# Shaping a minibinder against a DUF4296 protein

The target, a DUF4296 domain-containing protein from Flavobacterium: MKKIAFLVLMSLSLFACKKGEEKIEEPKPLLSEDKMVDVLYDVNMLQSMQSFKPKTLADNKVDPVTYVYNKYDIDSATFAENHIYYASQLDVYERIHKRVSERVKKEKEAIEEILEAEAKADSIEKAKEEEIKIKDLKPAP

The starting 91-residue minibinder: MSEELAKLQLKAIDYAYEISEKFGKEKAKELWKLVAKFEEAWMSGKYDEFAEELVEDFVEKLKKVAGKLSEEEIEEIEDEELKELLKRVKR

Structure prediction before any mutation:
Amino acid sequence: MKKIAFLVLMSLSLFACKKGEEKIEEPKPLLSEDKMVDVLYDVNMLQSMQSFKPKTLADNKVDPVTYVYNKYDIDSATFAENHIYYASQLDVYERIHKRVSERVKKEKEAIEEILEAEAKADSIEKAKEEEIKIKDLKPAP
Amino acid sequence: MSEELAKLQLKAIDYAYEISEKFGKEKAKELWKLVAKFEEAWMSGKYDEFAEELVEDFVEKLKKVAGKLSEEEIEEIEDEELKELLKRVKR
């Protein structure tokens, strides 16, 4: 308080002193709830890829955070302001994450099917390579 | 490091979801704060900078949740990892 000095004291003492400051002002620009779902969906998918297939990101030289900002034409300040705004509303934030989780689950199932097919193909190739090596060597009992 | 933090962030979302569904949104509030903190750190490129703080906060938030749940409520949890974590931090 004392802090403020003269310039702020006059403004604030008229309206803010009693009111809780838990209210987060609507950011400008405001991203729609649908767009926040799209952004956080990509965040979750990229984080899953970091956890399970980090080489894929590295091979493509993808900086996941920059990818998200470029895809949605937003900067870090716009994301942070909207993220804090929605996170302050427990019901809305939970709904956003529910929508994200449902979409992530569907996409992960599709990706897992692809990865299983690739692993099976690799296993078949390795089995063929082992067959060739066995033919070149005398069979073990 | 970043791979492990990403796993914790995804787990925090799952945990928040189950606590909210079973015991109400207010009891999941601290877990949603944790999720938001992880997401902001990742989006600002600060996972490495805040790694220890994020892990410590993960444990702290689990302790807060455990303190709001009875032993009987904890036994109702379906996610076995979450159940065991809450039992461990409850005391």
């Amino acid at each position: 308080m004392k802090k403020i000095a003269f310039l702020v004291l006059m403004s604030l003492s008229l309206f803010a002193c009693k009111k809780g400051e838990e209210k987060i002002e609507e950011p400008k620009p405001l991203l729609s709830e649908d767009k926040m779902v799209d952004v956080l969906y990509d965040v979750n998918m990229l984080q899953s890829m970091q956890s399970f297939k980090p080489k894929t990101l590295a091979d493509n030289k993808v900086d996941p955070v920059t990818y998200v900002y470029n895809k949605y034409d937003i900067d870090s300040a716009t994301f942070a302001e909207n993220h804090i705004y929605y996170a302050s509303q427990l019901d809305v934030y939970e709904r956003i994450h529910k929508r994200v989780s449902e979409r992530v689950k569907k996409e992960k199932e599709a990706i897992e099917e692809i990865l299983e097919a690739e692993a099976k193909a690799d296993s078949i190739e390795k089995a063929k390579e082992e067959e060739i090596k066995i033919k070149d060597l005398k069979p073990a009992p | 490091m970043s791979e492990e933090l990403a796993k914790l962030q995804l787990k925090a979302i799952d945990y928040a979801y189950e606590i909210s569904e079973k015991f109400g949104k207010e009891k999941a509030k601290e877990l949603w704060k944790l999720v938001a903190k992880f997401e902001e750190a990742w989006m600002s490129g600060k996972y490495d900078e805040f790694a220890e703080e994020l892990v410590e906060d993960f444990v702290e938030k689990l302790k807060k949740v455990a303190g709001k749940l009875s032993e009987e409520e904890i036994e109702e949890i379906e996610d076995e990892e979450l159940k065991e974590l809450l039992k461990r931090v409850k005391r």

The site is helical. One side includes target residues Val43, Gln47, Ser51, Phe52 and Tyr69; the other includes His83, Leu90, Tyr93, Glu94, His97 and Lys98. The binder meets it mainly through helices 1 and 2.

All structures and binding effects here are computed estimates that would need confirming by experiment. Each trial changes the baseline, the best design so far, which is replaced only when a trial improves on it.

## Binder helices 1 and 2

Trial 1. What happens when helix 2 takes E26N, E39R and E40Q?

Result: The changes are expected to hurt. Binder Glu39 hydrogen-bonds to target His83, Tyr93 and His97, whereas arginine keeps only the His97 bond. Gln40 retains the bond to target His83 and adds one to Ala80's backbone, while position 26 stays peripheral. Losing the carboxylate at 39 is a plausible cause, though it is not tested alone.

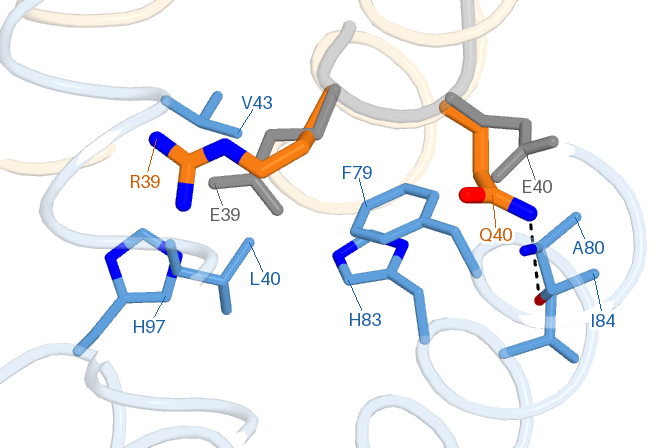
E39R and E40Q near target His83 and His97, with old side chains gray, new ones orange and target residues blue. Dashes in these pictures mark polar contacts in a single prediction; the text follows the consensus of the predictions, so the two can differ.

Trial 2. How does the binder fare with E3K and A6F in helix 1 and K25P in helix 2?

Result: This set is expected to help and becomes the baseline. Where binder Ala6 reaches only target Gln47, phenylalanine spreads over Gln47, Ser48, Ser51 and Phe52. Lys3 moves that position's contact from target Pro54 to Phe52. Pro25 gives up salt bridges to target Asp91 and Glu94. The ring's broader packing may outweigh that loss, but the credit belongs to the set.

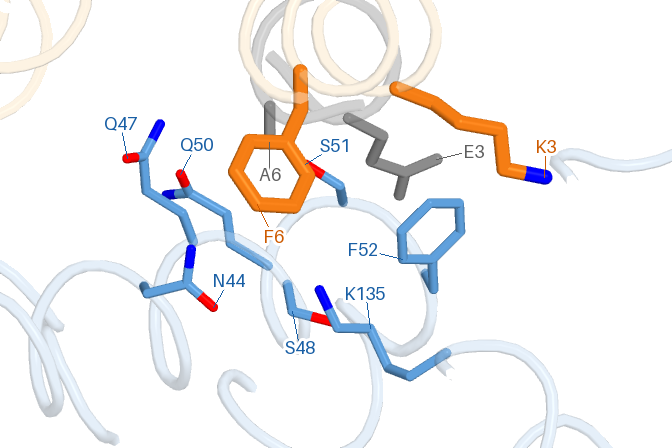
A6F and E3K beside target Gln47, Ser51 and Phe52.

Trial 3. What does A28S do in helix 2?

Result: It is expected to make little difference. Neither side chain holds a steady target contact. Binder Trp32 loses its hydrogen bond to target Glu94, apparently at little cost.

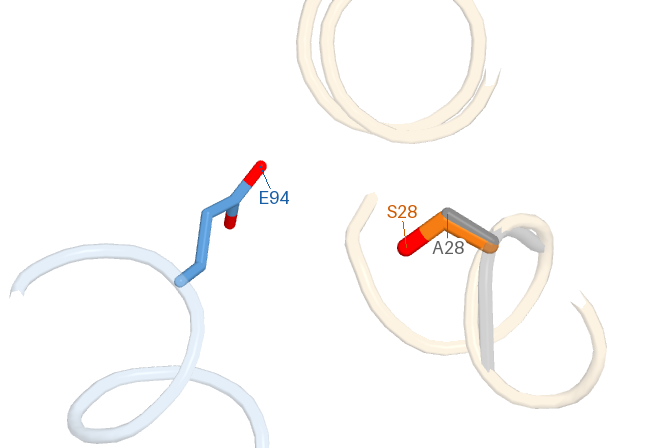
A28S with target Glu94.

## Helix 2 and its flanking contacts

Trial 4. Suppose we combine F6K in helix 1 with W42F and M43F in helix 2?

Result: Expect this to hurt badly. The pose shifts, and binder Lys6 only grazes target Gln47. Phe42 lacks tryptophan's ring NH and loses the hydrogen bond to target Gln50, along with packing on Leu46 and Pro64. Phe43 still lies against target Val43, Tyr69 and Phe79. Lost aromatic packing at 6 and 42 may both contribute.

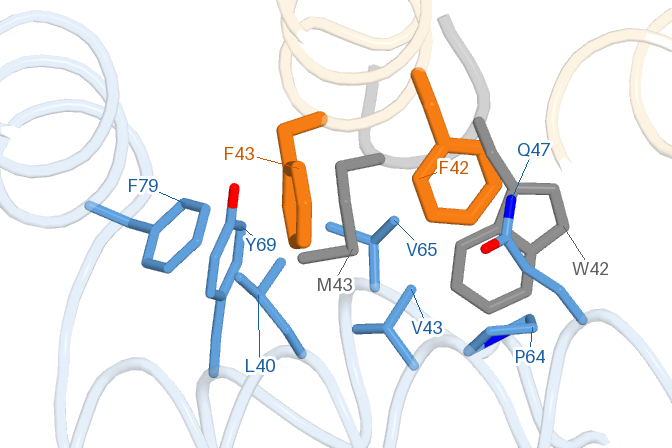
M43F and W42F among target Val43, Gln47, Tyr69 and Phe79.

Trial 5. What follows from E26D, V35D and A36R, all in helix 2?

Result: These changes are expected to hurt severely. Binder Asp35 makes new hydrogen bonds to target Tyr93 and His97, but Glu39 loses its bonds to both and to His83. Arg36 rests on target His83 rather than Tyr93, the pose moves, and position 26 remains marginal. Perhaps the aspartate competes for Glu39's partners, or arginine is too large for alanine's space.

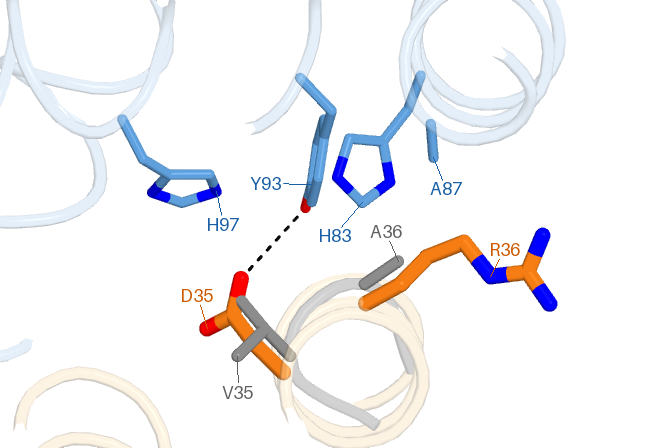
A36R and V35D near target His83, Tyr93 and His97.

Trial 6. And E39T, W42H and M43Y, farther along that helix?

Result: They are expected to hurt greatly. No reliable binding arrangement emerges, so the new contacts cannot be read. The changes remove the binder's carboxylate at target His83, Tyr93 and His97, shrink the ring against Leu46 and Pro64, and replace the flexible methionine beside Val68 and Phe79. Any of these could be responsible.

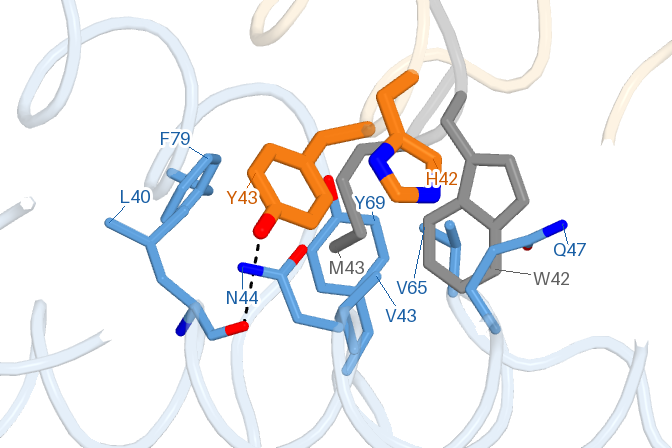
M43Y and W42H with target Val43, Gln47 and Tyr69.

Trial 7. Where do K3D, E40L and W42F leave the design?

Result: The expected effect is about neutral, so the baseline stays. Binder Asp3 touches target Ser51 and Phe52 despite the reversed charge. Leu40 trades the hydrogen bond to target His83 for packing on Phe79, Ala80 and His83. Phe42 again loses the bond to target Gln50. Unless its companions compensate here, W42F is unlikely to explain trial 4 by itself.

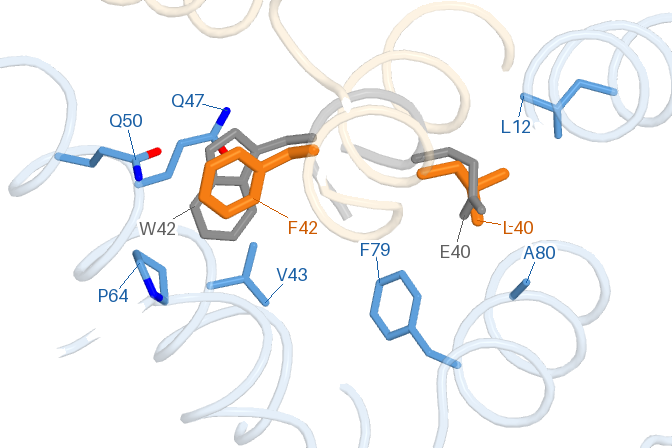
W42F and E40L near target Gln47, Pro64, Phe79 and Ala80.

## Around target Glu94 and His97

Trial 8. What comes of K7E and S20Q in helix 1, with S44T in helix 2?

Result: The trio is expected to hurt a great deal. Binder Glu7 largely lets go of target Phe52, and Thr44 has no stable contact. Gln20 packs on target Glu94 without serine's hydrogen bond, while binder Glu21 comes close to that same negative charge. Binder Tyr17 also loses backbone bonds to target His97 and Lys98. Repulsion and looser packing may add up.

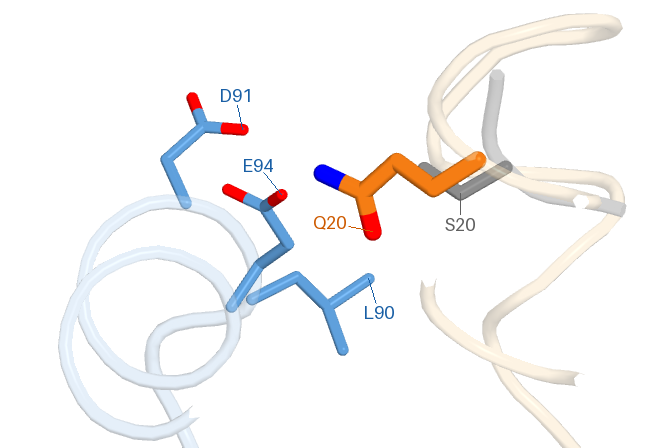
S20Q beside target Leu90, Asp91 and Glu94.

Trial 9. What about Y17L alone, in helix 1?

Result: Leucine is expected to help, and it joins the baseline. It keeps the packing on target His97 and Lys98 without tyrosine's hydrogen bonds to their backbone. Binder Ile13 and Glu39 now pack on His97 too, although Ser20 and Trp32 lose bonds to target Glu94. The smaller nonpolar side chain may let its neighbors settle more snugly around the histidine.

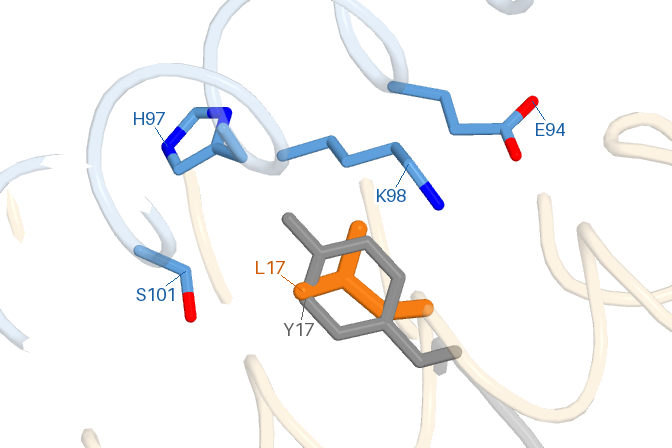
Y17L with target Glu94, His97, Lys98 and Ser101.

Trial 10. One helical turn away, what does I13L do?

Result: No real change is expected. Both isomers pack on target His97, so either shape seems acceptable, even though binder Leu17 loses its own contact there.

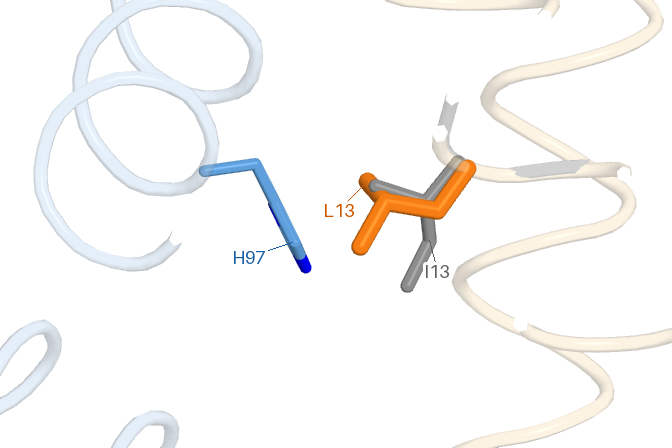
I13L beside target His97.

## Across both sides of the site

Trial 11. How do F6L, K29P and E39K play out together?

Result: They are expected to hurt heavily, and no dependable pose is found. The binder loses its ring at target Phe52 and reverses the charge facing His83, Tyr93 and His97. Proline, replacing a lysine that lies on target Leu90, may also distort helix 2. These effects cannot be separated.

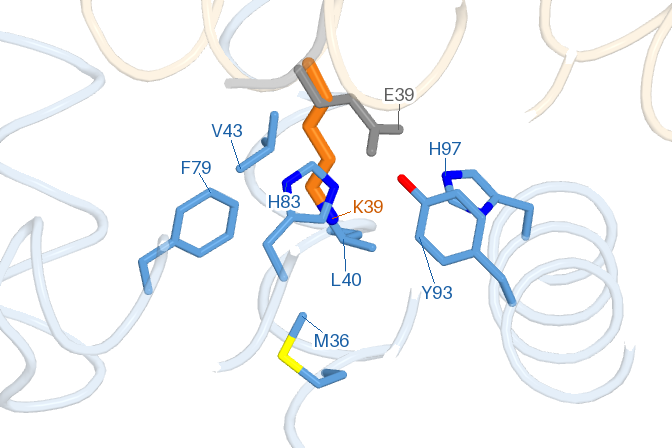
E39K, laid onto the baseline's pose, near target His83, Tyr93 and His97.

Trial 12. What if helix 2 carries K29F, E40T and W42H?

Result: This combination is expected to hurt. Binder Phe29 still meets target Leu90, and Thr40 keeps the His83 bond while losing Ala80. His42 retains only Leu46 from tryptophan's broad target patch. The pose shifts, drawing binder Phe6 off target Ser48 and Ser51. Histidine is probably too small and polar to fill tryptophan's place.

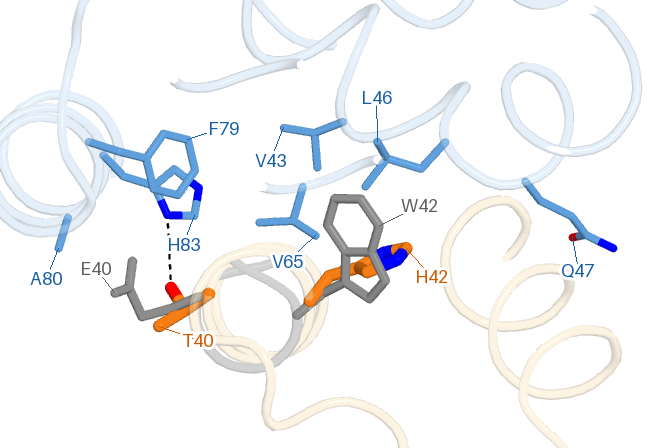
W42H and E40T near target Leu46, Gln47, Ala80 and His83.

Trial 13. What is the effect of K3R and E21D in helix 1, plus Y47S in the loop after helix 2?

Result: Binding is expected to stay much the same. Binder Arg3 packs on target Phe52 as lysine does, Asp21 stays at the fringe, and Ser47 gives up only a faint contact. New backbone hydrogen bonds between binder Met1 and target Gln50 and Ser51 bring no net gain.

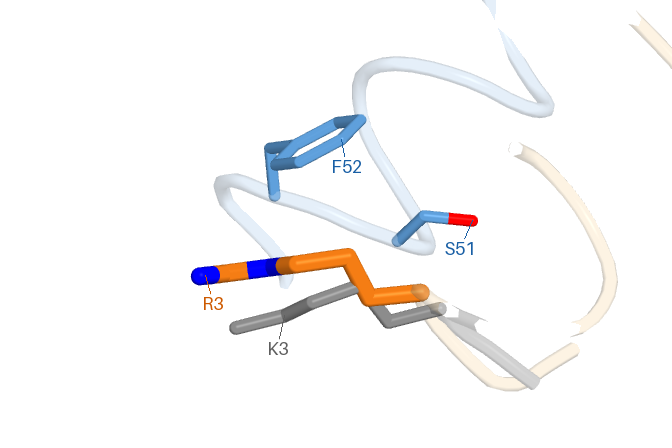
K3R with target Ser51 and Phe52.

Trial 14. How does helix 1 respond to K3E, F6K and S20I?

Result: Together they are expected to hurt sharply. Binder Lys6 gains a hydrogen bond to target Gln50, but positions 3, 6 and 7 all leave Phe52. Ile20 still touches target Glu94, yet in the shifted pose Ile13 and Leu17 leave His97. Because position 3 tolerates an acid in trial 7, the missing ring is a likelier suspect than Glu3.

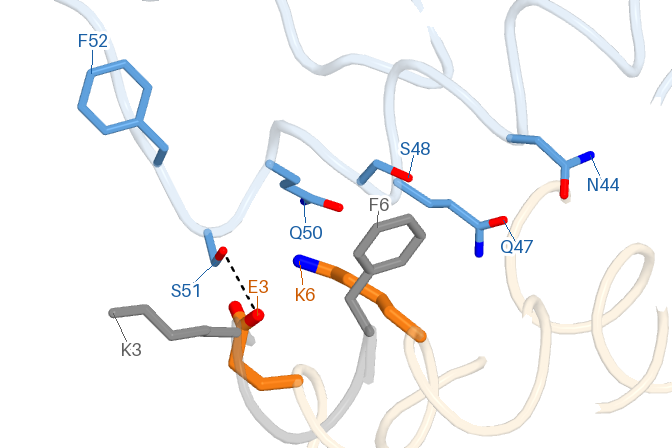
F6K and K3E near target Gln47, Gln50, Ser51 and Phe52.

Trial 15. What do F6L, W32L and Y47F do as a group?

Result: The group is expected to hurt. Binder Leu6 packs on target Gln47, Gln50 and Ser51 but misses Ser48 and Phe52. Leu32 keeps target Leu90, Tyr93 and Glu94 but falls short of His97, and Phe47 makes no lasting contact. Leucine seems to lack the reach of the rings it replaces, though neither swap is isolated.

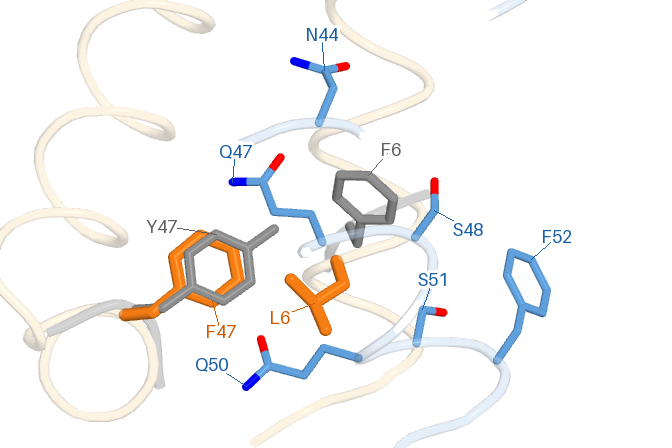
F6L and Y47F with target Gln47, Ser48, Ser51 and Phe52.

## The binder's termini

Trial 16. What does S2D do at the start of helix 1?

Result: It is expected neither to help nor to hurt. Serine and aspartate both merely brush target Ser51, so the added charge probably has little to act on.

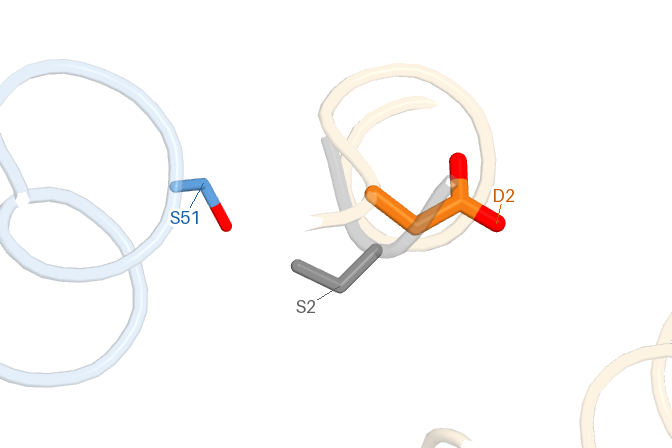
S2D beside target Ser51.

Trial 17. And R88K, in helix 5?

Result: The expected effect is negligible. The positive charge is preserved, and neither residue steadily touches the target. Binder Trp42 loses packing on target Gln50, which the contacts do not explain.

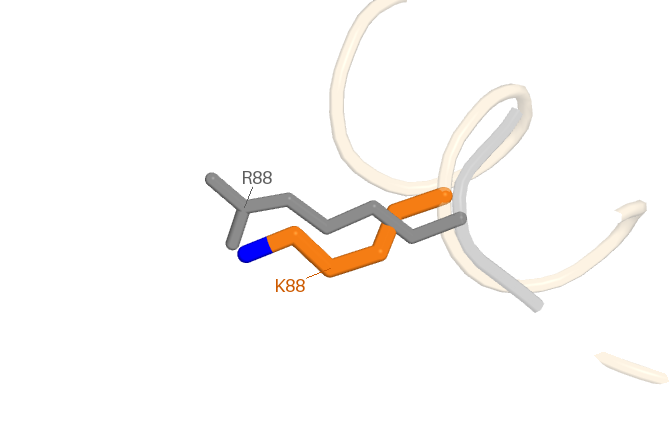
R88K, with no target residue close enough to draw.

## What this target wants

The best design comes from trial 9 and carries E3K, A6F, K25P and Y17L. It is expected to bind far better than the start, with a confidently predicted interface.

Its sequence: MSKELFKLQLKAIDYALEISEKFGPEKAKELWKLVAKFEEAWMSGKYDEFAEELVEDFVEKLKKVAGKLSEEEIEEIEDEELKELLKRVKR

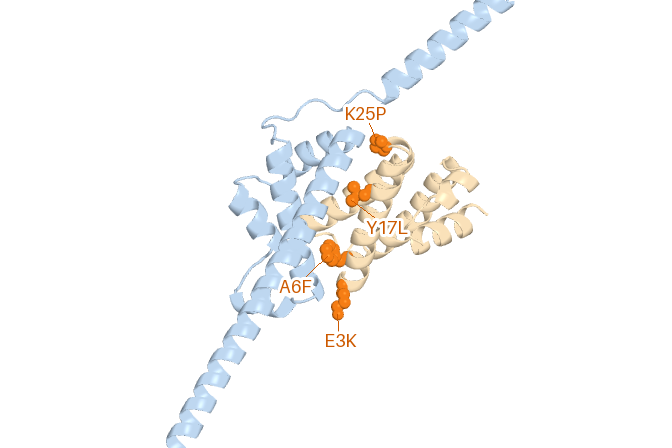
The final complex, with the target pale blue, the binder pale orange and side chains that differ from the start as orange spheres.

On helix 1, the predictions favor phenylalanine at binder position 6, covering target Gln47 through Phe52, and leucine over tyrosine at 17, against target His97 and Lys98. Isoleucine or leucine serves at 13.

On helix 2, they favor keeping Trp32 across target Leu90 to His97, a small residue at 36, and Glu39 bonded to target His83, Tyr93 and His97. Binder position 42 appears to need a large hydrophobic ring, with Met43 beside it against target Val43, Val68, Tyr69 and Phe79. These preferences are inferred from grouped changes. Binder positions 2, 3, 28 and 88 look more forgiving.

The predictions argue against lysine or leucine at binder position 6, histidine at 42, replacing Glu39, or crowding it with aspartate at 35 and arginine at 36. Extra hydrogen bonds are no guarantee: both improvements give up polar contacts while gaining packing, around target Phe52 and His97 respectively.